# Mutational analysis of a nanobody designed against an HDIG domain-containing protein

The target was an HDIG domain-containing protein from Eubacteriales, or possibly one domain of it.

Target sequence: MHIVSRVKRQQSSVCCSSEGCDFLLADYIREYVKGECSNSPQGREFYENHLILVAHYGLKLAMETGADPEIVELAAYLHDFSFVMDEKDLNHHEARGVAIAEKLLRQFNYPPDRLEKVKRCILNHSSLIHASGGSPEEACLANADIMSLIARPDYWIRFSAIANQANGSSDWYYEQIAKSWPLLMASARAMVADKFDELKKKVPLAV

The site was mainly helical, spanning Tyr28 to Asn39 and Ile100 to Phe108, with neighbouring loops. The binder was a 113-residue nanobody, numbered sequentially rather than by an antibody scheme.

Starting sequence: QVQLVESGGGLVQPGRSLRLSCAASGYIRSSSMLAWYRQAPGKQRELVASIGSEGLTLYADSVKGRFTISRDNGKNTVYLQMNSLKPEDTAVYYCNVIIKGYWGQGTQVTVSS

Here is the predicted structure of the unmutated complex.
């Protein structure tokens, strides 16, 4: 059994595989998330600096750890999608992301056991300690999330400044990096080491 | 709030075609995912086809090559062209805006000799 063709633009998409579709659900979900993000300049920047990078790093980590790449990729696109759907609620974003992922993936009849894995990745992604004690997929997502922060400092420094005005925190970005670095898996550190070294030259990361 | 109205259902013989339409009464972004579902008596509702941004489409394996989903954003309408109909396609067909939870009332399709 094999997939014969990719999902294509309108009318041209045909699934010819005896296993089902000739397209990857993750590709369809990526294009949906990208489209929703593109409705504003802020959303486009969020997709380009965060969601796609988390997916990129997550998939690289999945290759090294044996994590299920579909689970990691779906979780990456959806983990912070609540910020695009509801920009006013920064609290409980993990729970909101879980609710969105469940609502969306159930509508595609995604298998319940795999959906639970995606939901756990999203639920735990903000706690690297907790995620590292979970499944390989959970570890991949949480590590990739931190790697995206390290890889895009200018974006996240601006994001931190905006969040600080709304939430009162002034040093969130540097504090998050300093706390997270010793907890990253070795392969994650290796992938972003040059970026981390540049950050160390600019600001002491010791607390 | 968006209201969705399905039309175009009916009774047809096996091998024939039908075209379903779903008109929306409110704004739907071009990035939204629109879908057709069906529910046969005593069965769970199942996804038939969906169409997303940039015209990307997904089809249930049971309808691939026979059904075509399309959308006209200018008319705020989604269509389902159903060719080579089979008795197992008999169901109430619903359109939906995925995530948003906007559902139509459904249109009956019956395929019988």
């Amino acid at each position: 059994m094999h997939i014969v063709s990719r999902v294509k633009r309108q009318q041209s998409s045909v699934c010819c595989s005896s296993e089902g579709c000739d397209f990857l659900l993750a590709d369809y979900i990526r294009e949906y998330v990208k489209g929703e993000c593109s409705n504003s300049p802020q959303g486009r920047e969020f997709y380009e600096n965060h969601l796609i990078l988390v997916a990129h790093y997550g998939l690289k980590l999945a290759m090294e750890t044996g994590a299920d790449p579909e689970i990691v990729e779906l979780a990456a696109y959806l983990h912070d999608f609540s910020f695009v759907m509801d920009e006013k609620d920064l609290n409980h974003h993990e729970a909101r992301g879980v609710a969105i992922a469940e609502k969306l993936l159930r509508q595609f009849n995604y298998p319940p056991d795999r959906l639970e894995k995606v939901k756990r990745c999203i639920l735990n992604h903000s706690s690297l300690i907790h995620a590292s004690g979970g499944s390989p997929e959970e570890a991949c997502l949480a590590n990739a999330d931190i790697m995206s922060l390290i890889a895009r400092p200018d974006y996240w420094i601006r994001f931190s400044a905006i969040a600080n005005q709304a939430n009162g925190s002034s040093d969130w970005y540097y504090e998050q990096i300093a706390k997270s670095w010793p907890l990253l898996m070795a392969s994650a550190r290796a992938m972003v080491a040059d970026k981390f070294d540049e950050l160390k030259k600019k600001v002491p990361l010791a607390v | 709030q968006v209201q969705l109205v399905e039309s175009g259902g009916g009774l047809v013989q096996p091998g024939r075609s039908l075209r379903l339409s779903c008109a929306a009464s409110g704004y739907i972004r071009s990035s939204s995912m629109l879908a057709w579902y069906r529910q046969a008596p005593g069965k769970q509702r199942e996804l038939v086809a969906s169409i997303g941004s940039e015209g990307l489409t997904l089809y249930a394996d049971s309808v691939k090559g026979r059904f075509t989903i399309s959308r006209d954003n200018g008319k705020n309408t989604v269509y389902l062209q159903m060719n080579s109909l089979k008795p197992e396609d008999t169901a109430v067909y619903y359109c939906n805006v995925i995530i948003k939870g906007y559902w139509g009332q459904g249109t009956q399709v019956t395929v019988s000799s």

All structures and binding effects described here were computed, not measured. Each mutant was made from, and compared with, the best design at that point, called the template. Mutations always refer to the nanobody.

## 1. M33I, L56Q and I99L

Computed binding went up, and this mutant became the template. In CDR1, Ile33 retained methionine's packing against target Tyr28, Tyr32 and Phe108. In CDR2, Gln56 still touched target Tyr28 but exchanged Glu31 for Phe23. In CDR3, Leu99 kept its predecessor's contacts and added packing on target Lys103. The pose also shifted, and no single mutation could be credited.

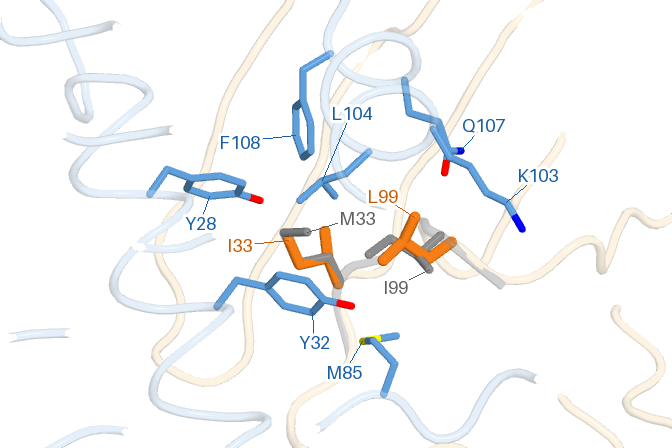
I99L and M33I, with old side chains gray, new ones orange, and target residues including Tyr28, Tyr32 and Lys103 blue. Here and below, any dashes link polar atoms that lie close in one sampled model; the text goes by what most predictions agree on, which may be fewer bonds.

## 2. S31N and S50T

Predicted affinity decreased sharply. Ser31 in CDR1 had hydrogen-bonded to target Glu36 and Asn39, and Ser50 in CDR2 to target Tyr28. Both replacements were polar but larger, and either might have disturbed these bonds; the mutant could not be placed reliably.

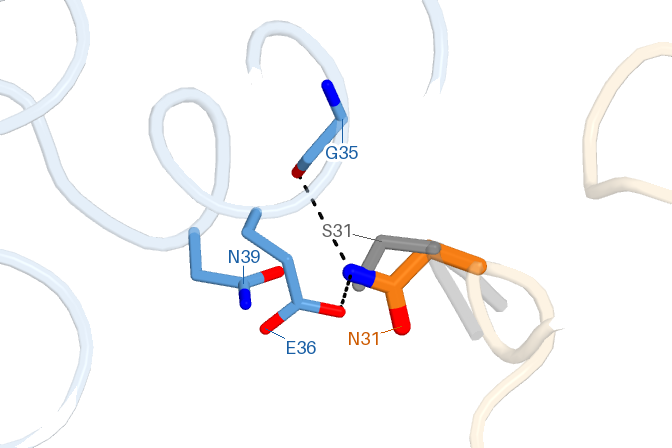
S31N beside target Gly35, Glu36 and Asn39.

## 3. R29L and S32Y

This CDR1 mutant was expected to be a much weaker binder. Leucine could not reproduce the salt bridge from Arg29 to target Glu36, while tyrosine added bulk where Ser32 had only grazed that glutamate. No dependable model distinguished these explanations.

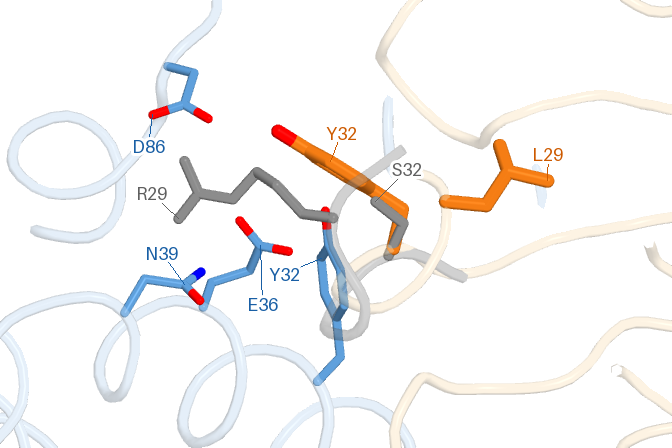
R29L and S32Y overlaid on the template's pose, near target Tyr32, Glu36 and Asn39.

## 4. S50I, G52F and Y59K

Together these CDR2 mutations were predicted to be severely damaging, leaving the pose uncertain. Isoleucine lacked the hydroxyl that Ser50 offered target Tyr28, and phenylalanine may have crowded the backbone hydrogen bond from Gly52 to the same residue. Tyr59 had made only marginal contact with target Asp22.

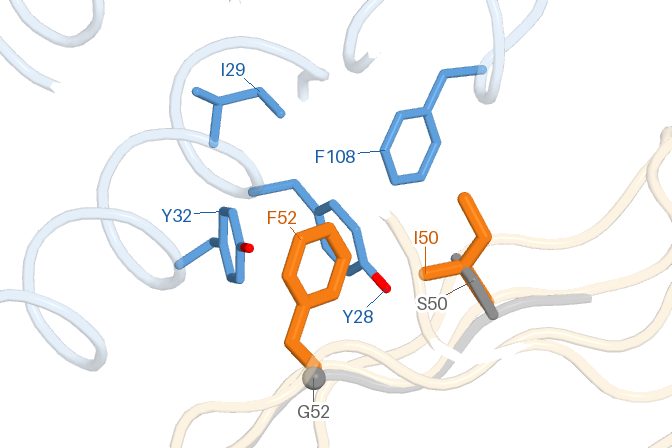
G52F and S50I overlaid on the template's pose, near target Tyr28, Tyr32 and Phe108.

## 5. S50N

The mutant outperformed the template in silico and replaced it. Asn50 preserved serine's hydrogen bond to target Tyr28 and also packed against Tyr28 and Phe108, suggesting that a slightly longer polar group filled the space better. As the pose shifted, Gln56 gained a backbone hydrogen bond to target Tyr28. This came despite lost hydrogen bonds from framework Tyr37 to target Gln107 and from Leu99 to target Lys103.

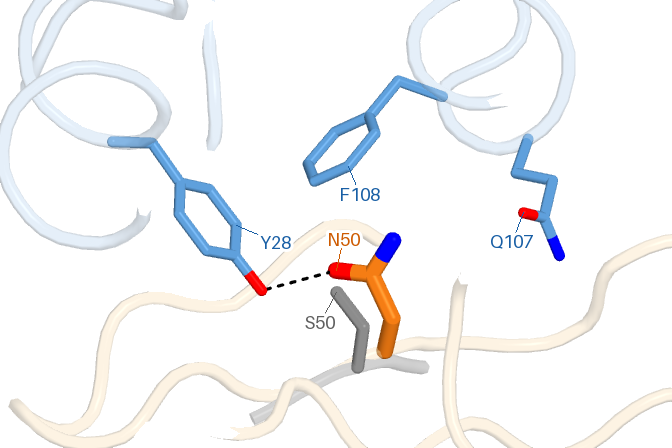
S50N among target Tyr28, Gln107 and Phe108.

## 6. L58S

Computed binding went down steeply. Leu58 in CDR2 had rested against target Phe108, and with serine no convincing complex formed. A small polar side chain probably could not cover the aromatic ring as leucine had.

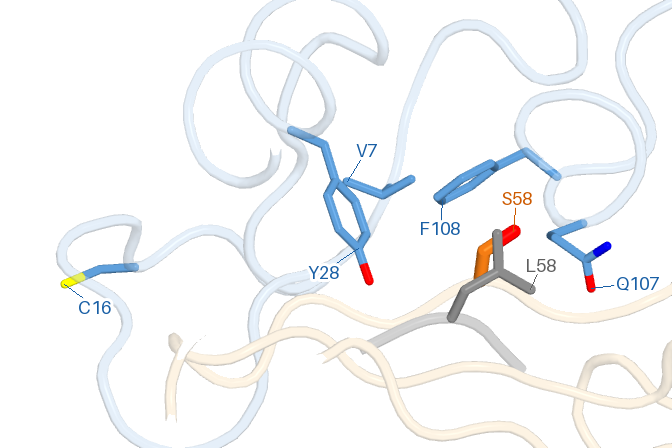
L58S near target Tyr28, Gln107 and Phe108.

## 7. N50Y

A far weaker binder was expected from this mutation. Asn50 had fitted against target Tyr28 and Phe108, whereas tyrosine gave no trustworthy pose. Although it could also form hydrogen bonds, its ring was probably too large for a space that accepted serine and asparagine.

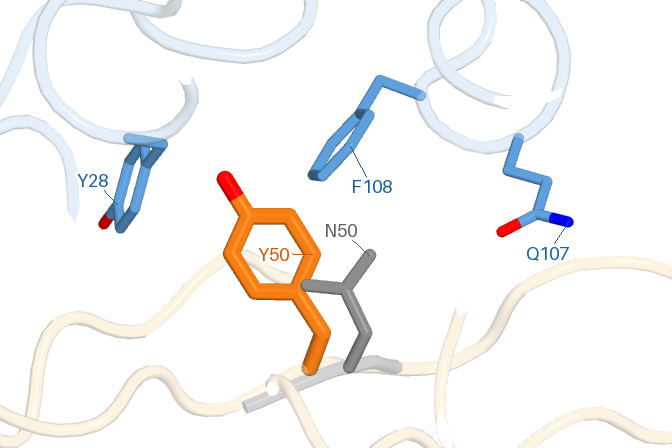
N50Y with target Tyr28, Gln107 and Phe108.

## 8. I33Y and L58D

This pair underperformed badly in silico, and its placement was unresolved. Tyrosine may have overfilled the spot where Ile33 met target Tyr28, Tyr32 and Phe108. Aspartate replaced the hydrophobic contact between Leu58 and target Phe108 with a charge, so either mutation could have been responsible.

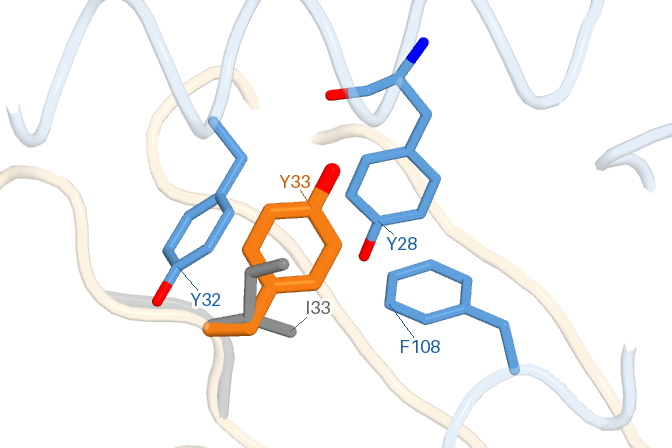
I33Y overlaid on the template's pose, against target Tyr28, Tyr32 and Phe108.

## 9. R29L and G52N

Predicted affinity fell markedly, with no reliable complex. The mutant gave up the charge that paired Arg29 with target Glu36 and added a side chain where the Gly52 backbone approached target Tyr28. Both positions had appeared in earlier unfavourable combinations, but neither had been changed alone.

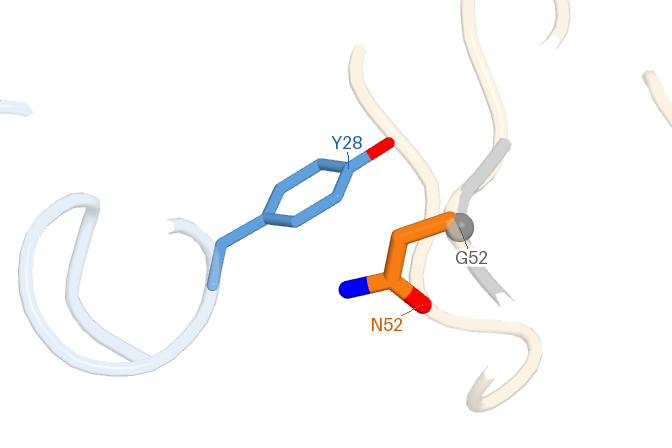
G52N overlaid on the template's pose, beside target Tyr28.

## 10. S32R and L58F

These mutations were predicted to be advantageous and were carried forward. Where serine had scarcely reached the target, Arg32 formed a salt bridge with target Glu36, while Arg29 lost its own. Phe58 kept leucine's contact with target Phe108 and extended to Asn109. In the shifted pose, framework Leu47 met target Gln107, although Ile33 left target Phe108. Either the charge pairing or the broader hydrophobic surface could have supplied the gain.

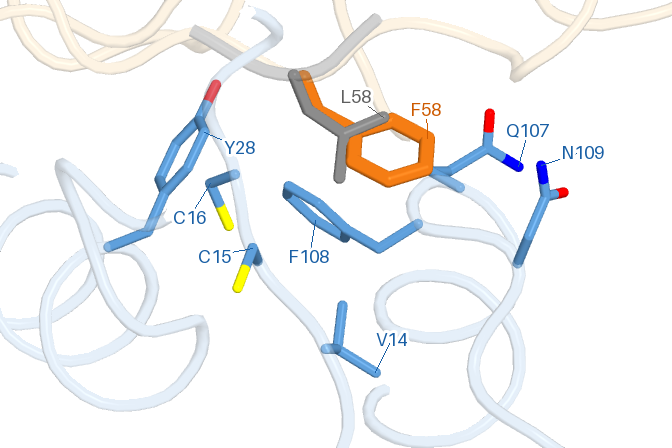
L58F near target Tyr28, Phe108 and Asn109.

## 11. S31Q, G52E and I98V

Computed binding dropped greatly, and the pose became uncertain. Glutamine may have been too long for the close fit of Ser31 against target Gly35 and Glu36. Glutamate added bulk and charge beside target Tyr28, while valine shortened the CDR3 side chain resting on target Gln107. Their effects could not be separated.

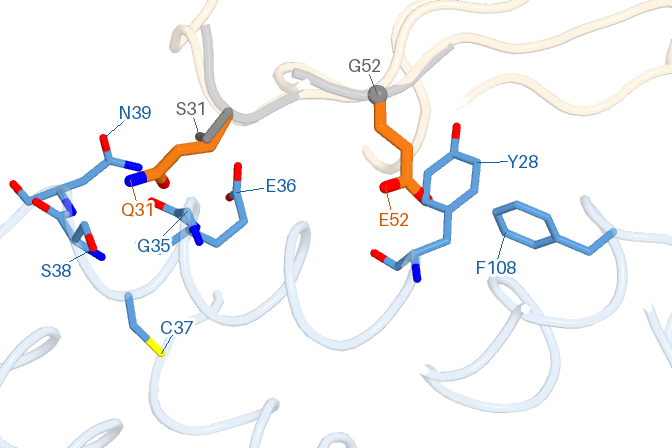
S31Q and G52E overlaid on the template's pose, near target Tyr28, Gly35, Glu36 and Asn39.

## 12. S53G and E54K

This CDR2 mutant underperformed in silico. Position 53 made no stable contact as serine or glycine. Glu54 had packed against target Glu31 despite their like charges, whereas Lys54 hardly touched it, so lost packing may have offset any electrostatic relief.

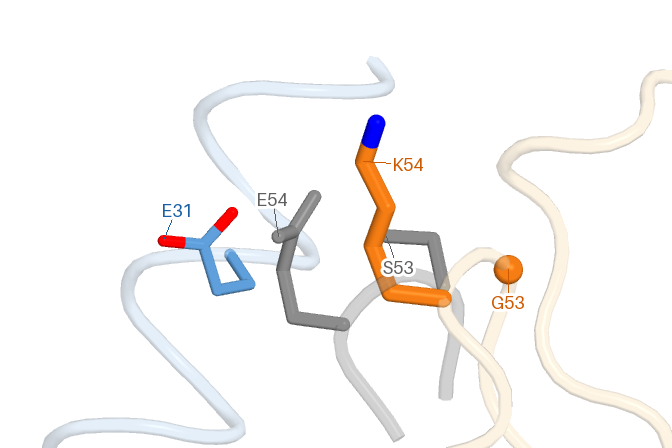
E54K and S53G with target Glu31.

## 13. E54K and G101D

Predicted affinity decreased. Lys54 now formed a salt bridge with target Glu31, while position 101 in CDR3 had no lasting contact before or after. Ser31 lost its packing on target Glu36 and its hydrogen bond to Asn39, which bonded to Arg29 instead. An attractive charge pair therefore did not guarantee a better predicted interface.

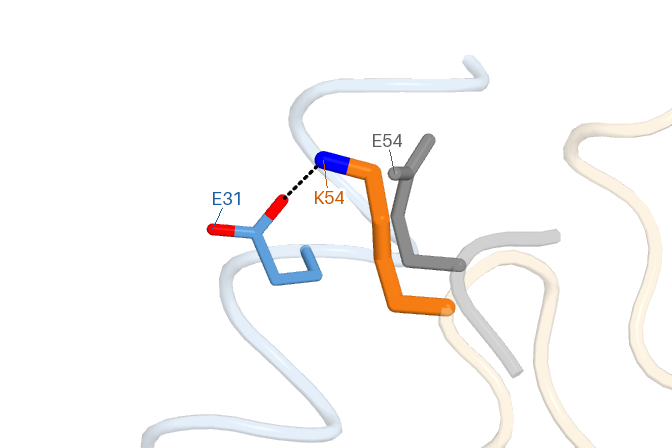
E54K beside target Glu31.

## 14. S53G and G101D

This combination was expected to be a stronger binder and became the template. Neither position contacted the target consistently, so any effect was presumably indirect: the pose shifted, and Arg29 regained its salt bridge with target Glu36. Each mutation had fared worse when paired with E54K, implicating the lysine in those losses.

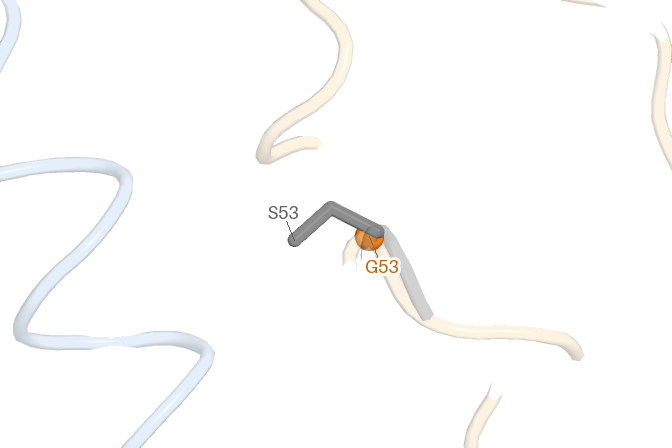
S53G, with no target residue close enough to be drawn.

## 15. N50S and Q56L

Restoring these starting residues was predicted to be highly damaging. Ser50 kept the hydrogen bond to target Tyr28 but lacked asparagine's packing on Phe108 and the bond it had acquired to the Gln107 backbone. Leu56 touched target Phe23, Tyr28 and Glu31 but lost the backbone bond to Tyr28. Phe58 moved off target Asn109, and new contacts from Leu47, Ile51 and Phe58 apparently did not compensate.

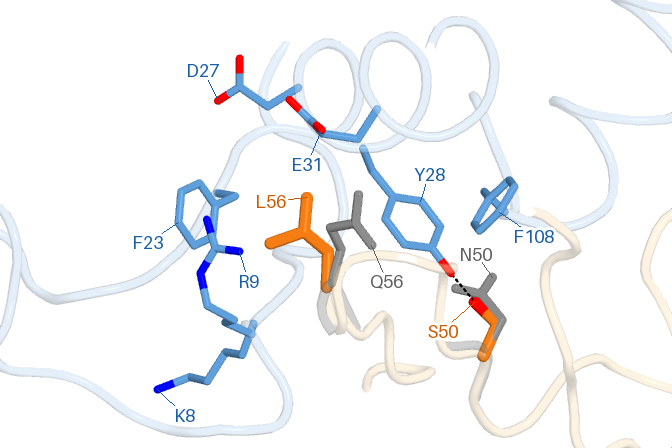
Q56L and N50S near target Phe23, Tyr28, Glu31 and Phe108, with the template overlaid on the mutant's pose.

## 16. I98A

Computed binding went down. Ile98 had packed on target Gln107, which alanine only brushed. The bond from Asn50 to target Gln107, the Arg29 salt bridge and the contact between Phe58 and target Asn109 also disappeared, suggesting that isoleucine's bulk steadied the wider interface.

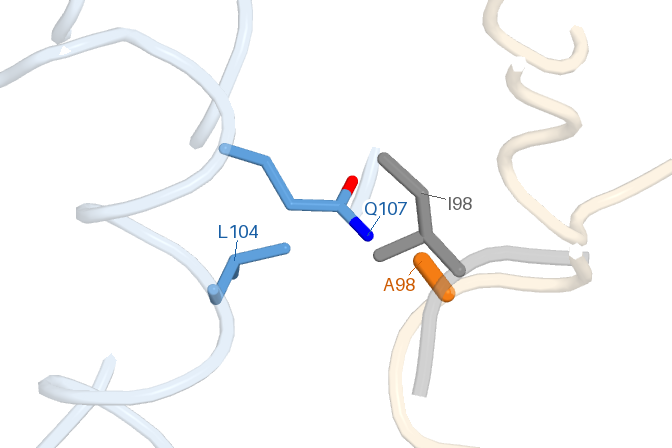
I98A with target Leu104 and Gln107.

## What the predictions favoured

Mutant 14 was the best design overall, with a confidently modelled interface and far stronger predicted binding than the starting nanobody. It carried S32R, M33I, S50N, S53G, L56Q, L58F, I99L and G101D.

Final sequence: QVQLVESGGGLVQPGRSLRLSCAASGYIRSSRILAWYRQAPGKQRELVANIGGEGQTFYADSVKGRFTISRDNGKNTVYLQMNSLKPEDTAVYYCNVILKDYWGQGTQVTVSS

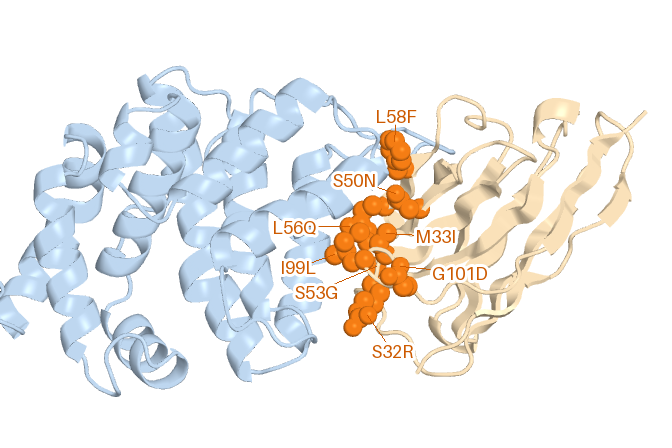
The final complex, with the target pale blue, the nanobody pale orange, and side chains differing from the start as orange spheres.

Around target Tyr28 and Phe108, the predictions favoured a compact polar residue at binder position 50, preferably asparagine, and a large hydrophobic one at 58. Ile33, Gly52 and Gln56 completed the surface against target Tyr28. Target Glu36 was best served by Arg29 and Arg32, with the small hydrogen-bonding Ser31 alongside. In CDR3, aliphatic bulk at 98 and 99 covered target Gln107, Lys103 and Leu104.

The clearest changes to avoid were a bulky ring at binder position 50 and small side chains at 58 or 98. Enlarging Ser31 or Gly52, replacing Arg29, and introducing Lys54 opposite target Glu31 were also disfavoured, although that evidence came only from combined mutations.